# A nanobody against a Legionella HicB family protein

Our target is a HicB family protein from Legionella, possibly a single domain of it, and our binder is a nanobody of 126 residues.

Here is the target: MKKIYHGIAFECSALEDNGMYRGFCAFFFHNNQYSYVIKKSVSEIAETKEEAENQAVELAKNYIERGLF

And here is the starting nanobody: EVQLQASGGGLVQAGGSLRLSCAASGRTSGLYAMAWFRQAPGKEREFVTAIKLRDDFESYTDSVKGRFTISRDNAKNTVYLEMNSLKPEDTAVYYCATTSRRLGLDPVDESKYDYWGQGTQVTVSS

This is the structural model for those sequences.
């Protein structure tokens, strides 16, 4: 799913991991010379895909708010 | 004071896979990120991928996204590059590099990396 938070666009997804789900977020950037993606996985696993995606959204929002980029 | 040893290169046919390793030794405390760059004959060295060692943020140049995966071991002294669906245009000497400086959102700036390995050759034939 795609989200915009405080002007920064990111995408979240979840992948199955042994019957559970792990969330991922991705931030996309480009400049005059490069296009690249920065990715982070959620440390916890979740019972549902939706829960894992929501965890990834919260992770991304937290990083954007804290200026960890 | 930090030495990097890259290994795992070789000759593979297009569509094939390789796994590169980069082992760090010496004064490895305080390292912030490890990265892979590559240089094809007659071309400038270019960023491929990086991982931030504290929080495992991974960065990928668009041309390798979805095909290459960076990872590290629990000791954080060795990083790996798993390369799948290799193409002839991936042929290059692959260099690992590391830094103790924060990179922010710009992991692609090779001038920020203080220590470099010797490189390992990857050759992808059609």
């Amino acid at each position: 799913m795609k989200k915009i938070y405080h002007g920064i666009a990111f995408e979240c997804s979840a992948l199955e991991d042994n019957g559970m789900y792990r969330g991922f977020c991705a931030f996309f950037f480009h400049n005059n010379q490069y296009s690249y993606v920065i990715k982070k996985s959620v440390s916890e696993i979740a019972e549902t895909k939706e829960e894992a995606e929501n965890q990834a959204v919260e992770l991304a929002k937290n990083y954007i708010e804290r200026g960890l980029f | 004071e930090v030495q990097l040893q890259a290994s795992g290169g070789g000759l593979v046919q297009a569509g094939g896979s390789l796994r590169l390793s980069c082992a760090a030794s010496g004064r490895t405390s305080g390292l912030y990120a490890m990265a892979w760059f590559r240089q094809a004959p007659g071309k400038e060295r270019e960023f491929v991928t990086a991982i931030k060692l504290r929080d495992d943020f991974e960065s990928y140049t668009d041309s390798v996204k979805g095909r290459f995966t960076i990872s590290r071991d629990n000791a954080k002294n060795t990083v790996y590059l798993e390369m799948n669906s290799l193409k002839p245009e991936d042929t290059a000497v692959y260099y690992c590099a590391t830094t103790s400086r924060r990179l922010g959102l710009d992991p692609v700036d090779e001038s920020k990396y203080d220590y470099w390995g010797q490189g390992t050759q990857v050759t992808v034939s059609s």

The site we will look at takes in the target's strand residues F28, F29 and S35 through K40, loop residues N31, Y34, L68 and F69, and Y63 on a helix. Numbering runs sequentially along each chain, with no antibody scheme.

Nothing here is measured in a lab: the structures are predicted, and each effect is judged from a model's rating of the interface. We compare each candidate with the incumbent, the best design so far. That is initially the starting nanobody, which the model cannot place on the target with confidence.

## S59->K + D106->K + V108->L

This candidate scores below the incumbent. It puts lysines into the binder's CDR2 and CDR3 and enlarges a CDR3 valine. Neither design has a dependable pose, so contacts cannot tell us why.

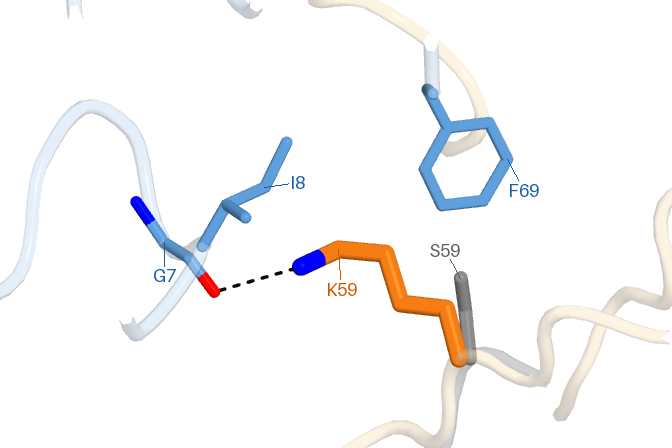
S59->K near target G7, I8 and F69, with the old binder laid onto the new pose, the old side chain gray, the new one orange and target residues blue. In every panel, a dashed line is a polar contact in that particular model; the text counts only contacts that most of the models share.

## D55->W + P107->Q + V108->Y

We expect a weaker binder from this trio. CDR2 trades an acid for a large ring, while CDR3 loses a proline and gains a tyrosine. The placement stays uncertain, and we drop all three.

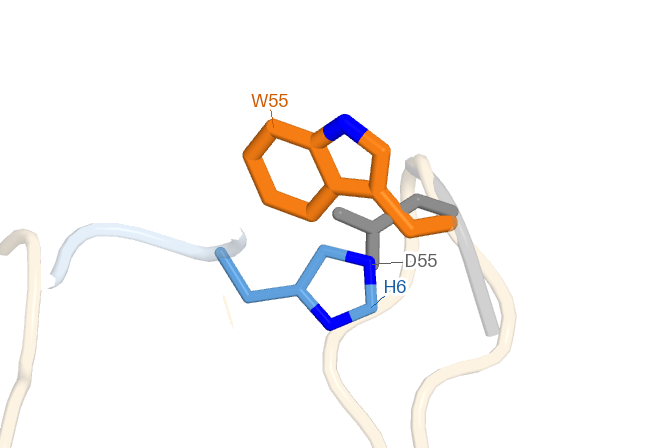
D55->W near target H6, with the old binder laid onto the new pose.

## F57->Y

On its own, this substitution scores below the starting design. It adds only a hydroxyl to a CDR2 ring, and no reliable interface appears.

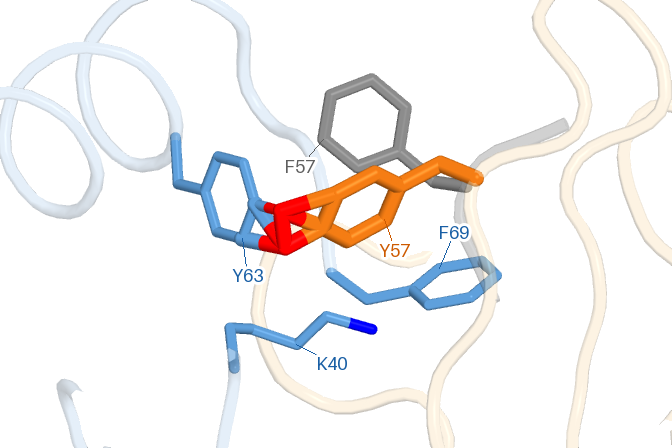
F57->Y near target K40, Y63 and F69, with the old binder laid onto the new pose.

## L105->Q

This candidate is expected to be a weaker binder. A greasy CDR3 side chain becomes polar. Losing hydrophobic surface might matter, but with no settled pose that is a guess.

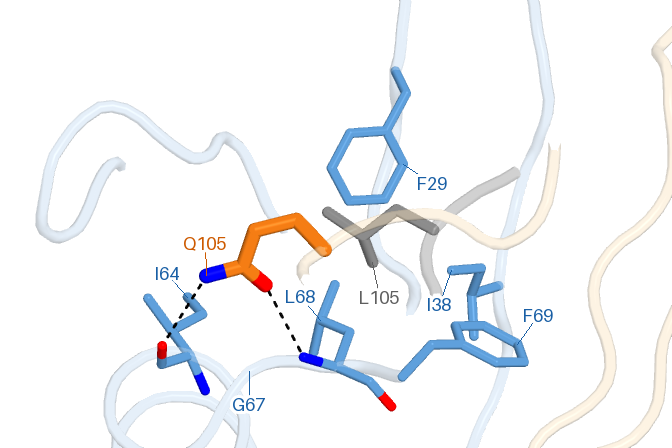
L105->Q with target F29, I38, L68 and F69 nearby.

## F57->W + S59->N + G104->S

Together these score below the incumbent. Two CDR2 side chains grow and CDR3 gives up a flexible glycine, yet the model still finds no convincing way to dock the nanobody.

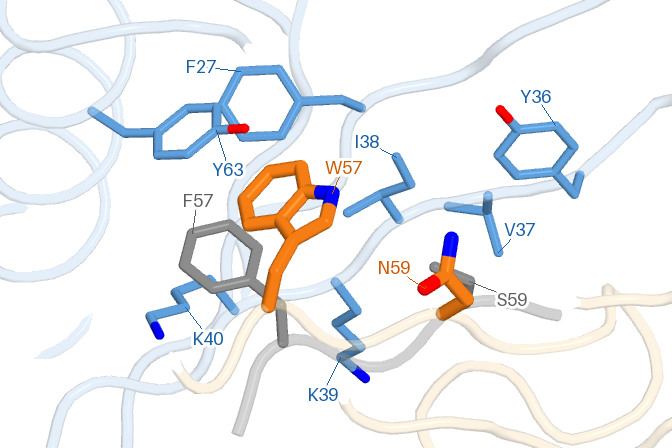
F57->W + S59->N beside target Y36 through K40 and Y63.

## E58->I + R102->K + G104->L

The expectation here is a weaker binder. The candidate adds hydrophobic bulk to CDR2 and CDR3 and exchanges one basic residue for another. Its pose is too uncertain to interpret, and we keep the starting design.

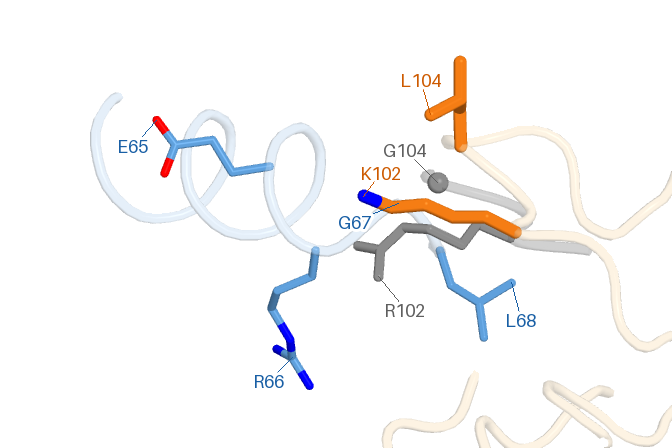
G104->L + R102->K near target E65 through L68, with the old binder laid onto the new pose.

## K52->N + F57->R + D106->Q

This candidate scores above the starting design and becomes the incumbent. We now have a pose to read. In CDR2, the binder's R57 lies against target I38, K40 and F69, while N52 makes no lasting contact. In CDR3, Q106 just grazes target Y36.

Arginine offers a long aliphatic stem and a charged tip, which plausibly suits this partly greasy, partly polar patch. But the substitutions arrive together, so none can take the credit. We carry all three forward.

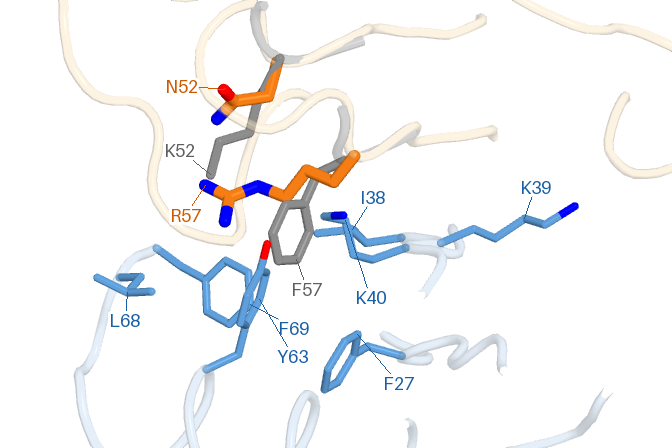
F57->R + K52->N with target I38, K40, Y63, L68 and F69.

## Y32->D + D55->T + P107->R

These are expected to make a much weaker binder. In the incumbent, CDR1's Y32 brushes target L68, D55 rests against K40 and hydrogen-bonds to Y63, and P107 sits on Y36 and I38. The candidate removes the acid beside a target lysine and puts charges next to hydrophobic residues. Any of these could be why the pose becomes unreliable.

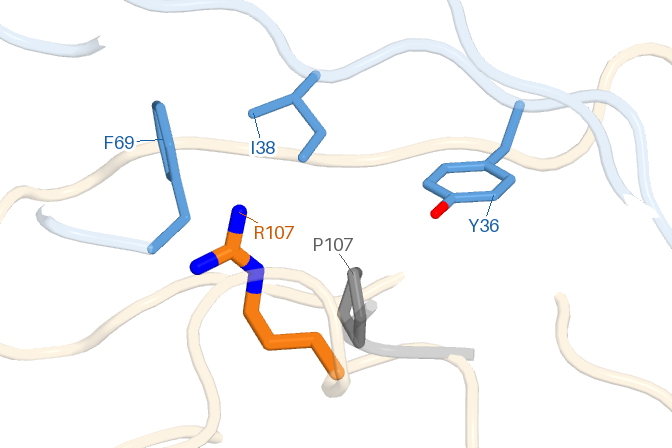
P107->R beside target Y36, I38 and F69, with the variant laid onto the earlier pose.

## G104->P

The proline version scores below the incumbent. The binder's G104 lightly touches target F69, whereas P104 has no persistent contact.

Notice what happens elsewhere. Binder R57 gains packing against target Y63, and binder D62 a hydrogen bond to S35. However, framework residues E46 and F47 lose their hold on target Y34, including a backbone hydrogen bond. Perhaps stiffening CDR3 shifts the whole nanobody. We keep the glycine.

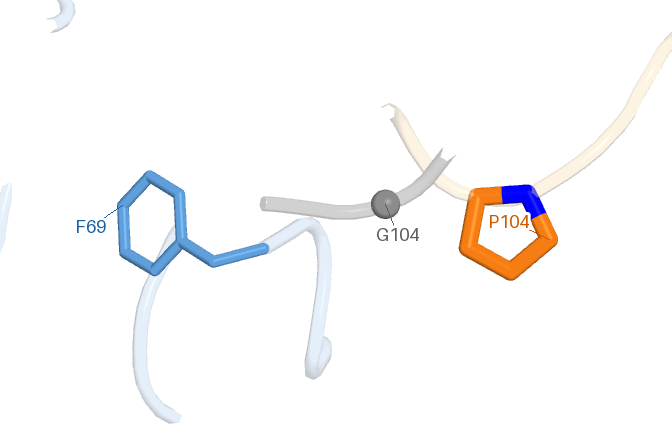
G104->P next to target F69.

## S59->W + G104->M + L105->F

This candidate scores far below the incumbent. Binder S59 only skims target V37 and I38, and G104 skims F69. L105 nestles among F29, I38 and F69, with a backbone hydrogen bond to Y36. All three replacements are larger, and the model can no longer place the binder. Crowding is a reasonable inference, though we cannot say at which position.

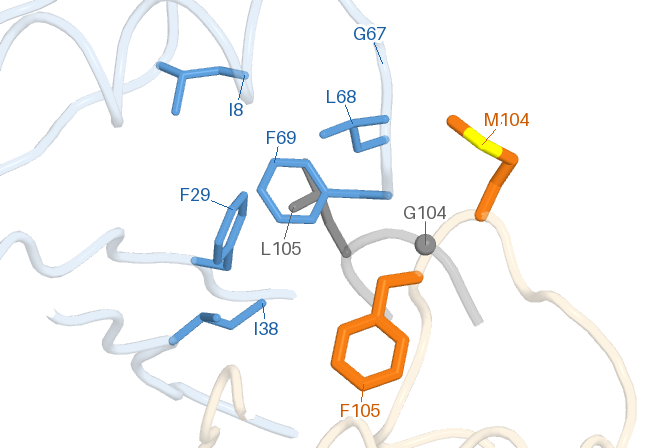
L105->F + G104->M near target F29, I38, L68 and F69, with the variant laid onto the earlier pose.

## P107->G

This single substitution is expected to give a far weaker binder. Glycine removes the ring that leans on target Y36 and I38, and it loosens the CDR3 backbone. Either change could account for the loss of a trustworthy pose.

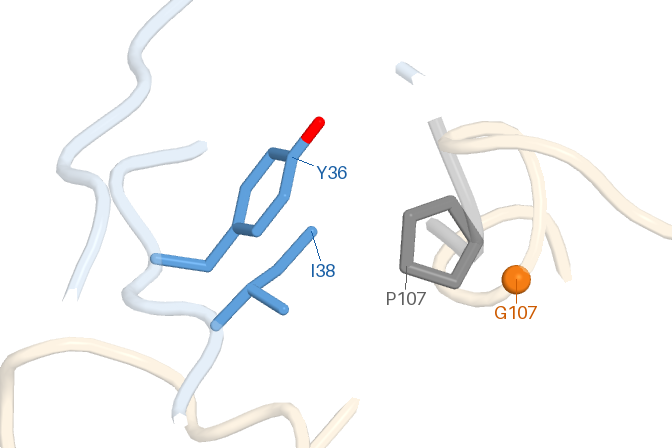
P107->G beside target Y36 and I38.

## A33->E + R57->I + Q106->K

The combination scores far below the incumbent, with no dependable placement. Binder A33 in CDR1 has no regular target contact and Q106 hardly reaches Y36, and both become charged. Isoleucine shortens the side chain that spans target I38, K40 and F69. That makes R57 a natural suspect, but it is not tested alone.

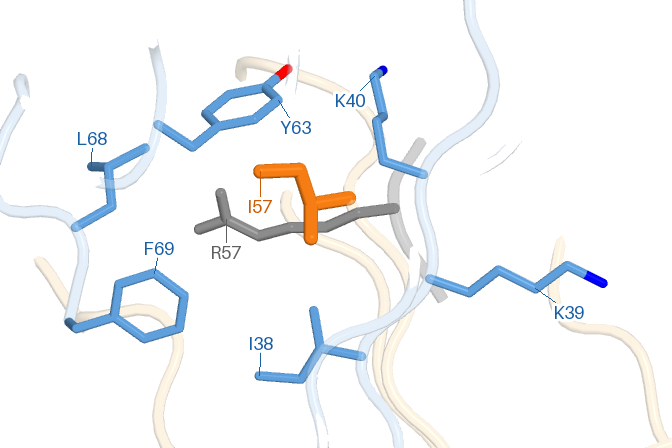
R57->I among target I38, K40, Y63, L68 and F69.

## D55->N

Small as this change is, we expect a much weaker binder. D55 lies against target K40 and hydrogen-bonds to Y63, and with asparagine the pose is no longer credible. Asparagine is nearly the same size and can still form hydrogen bonds. The likely missing ingredient is the negative charge, which complements the lysine and strengthens the bond to a tyrosine hydroxyl.

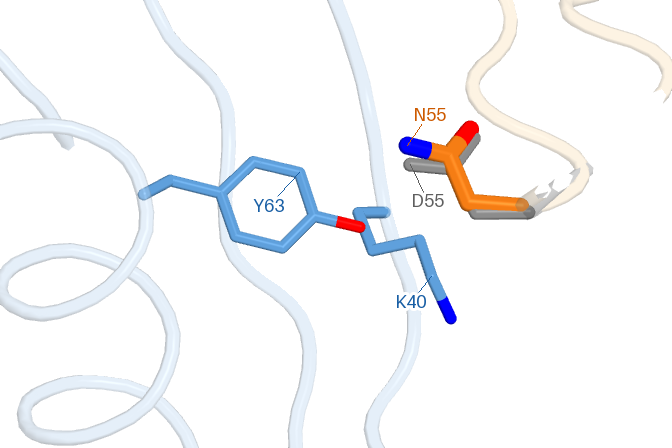
D55->N near target K40 and Y63, with the variant laid onto the earlier pose.

## P107->V

Valine scores far above the incumbent, and we carry it forward. Proline lies against target Y36 and I38, yet V107 makes no consistent target contact, so its own contacts do not explain the gain.

Recall that glycine here scores far below proline. One reading is that CDR3 benefits from a compact residue that restrains the backbone without locking it as proline does.

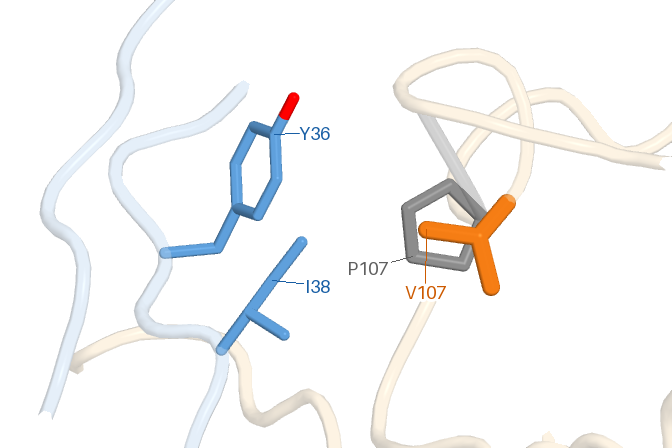
P107->V beside target Y36 and I38.

## D55->N + R57->T + S59->T

This CDR2 trio is expected to be a far weaker binder. In the current incumbent, D55 both touches and hydrogen-bonds to target Y63. R57 contacts I38, K40, Y63 and L68 and hydrogen-bonds to the L68 backbone, while S59 remains at the fringe of V37 and I38.

The candidate loses its well-defined pose. Threonine probably cannot match arginine's reach, but D55->N is already costly alone, so we learn little about the other two substitutions.

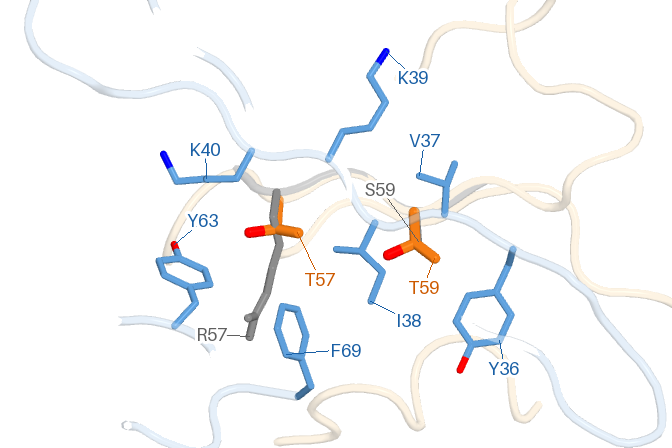
R57->T + S59->T along target Y36 through K40, Y63 and F69, with the variant laid onto the earlier pose.

## L105->V

The smaller side chain scores above the incumbent, and we keep it. L105 presses against target F29, Y36 and F69. V105 retains F29 and F69, exchanges the Y36 packing for a backbone hydrogen bond, and adds a main-chain hydrogen bond with F69. Elsewhere, binder R57 gives up its packing against L68.

Valine may let the loop settle closer while staying hydrophobic. That fits the poorer showing of glutamine and phenylalanine here, although glutamine is tested without a reliable pose and phenylalanine only in combination.

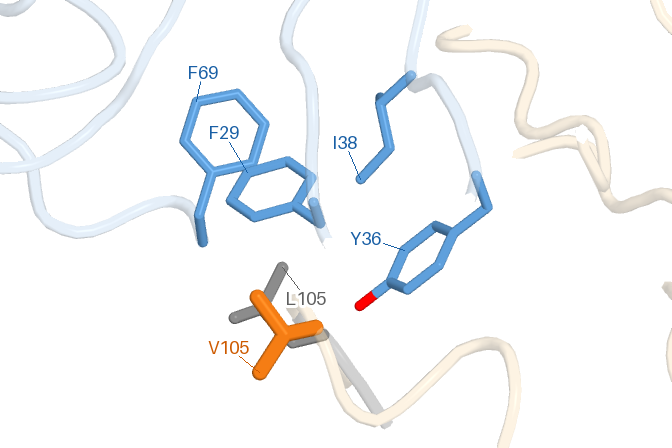
L105->V among target F29, Y36, I38 and F69.

## The resulting nanobody

The best design overall carries K52->N + F57->R + L105->V + D106->Q + P107->V. It scores far above the starting design, and its predicted interface is confident.

Its sequence is: EVQLQASGGGLVQAGGSLRLSCAASGRTSGLYAMAWFRQAPGKEREFVTAINLRDDRESYTDSVKGRFTISRDNAKNTVYLEMNSLKPEDTAVYYCATTSRRLGVQVVDESKYDYWGQGTQVTVSS

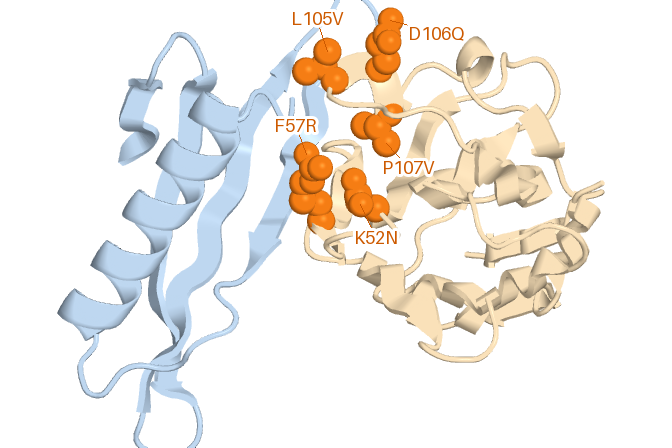
The whole final complex, with the target pale blue, the binder pale orange and the side chains that differ from the start as orange spheres.

## What this target wants

The predictions favor a binder that runs along the target's strand. Binder E58, Y60 and D62 make main-chain hydrogen bonds with target K39, V37 and S35, respectively. The framework adds side-chain packing too: Y60 and K65 meet target V37, and E46 and F47 meet Y34.

In CDR2, the predictions favor an acid at 55, beside target K40 and Y63. Position 57 appears suited to a long arginine that crosses I38, K40 and Y63 and bonds to the L68 backbone, though its effect is never isolated.

In CDR3, they favor compact hydrophobic residues: V105 against target F29 and F69, V108 against Y34 and Y36, and V107, which may shape the loop.

They argue against neutralizing binder D55, placing glycine at 107 or proline at 104, and, less certainly, shortening R57 or adding bulk at 59, 104 and 105 together. Whether any of these designs really binds remains unknown.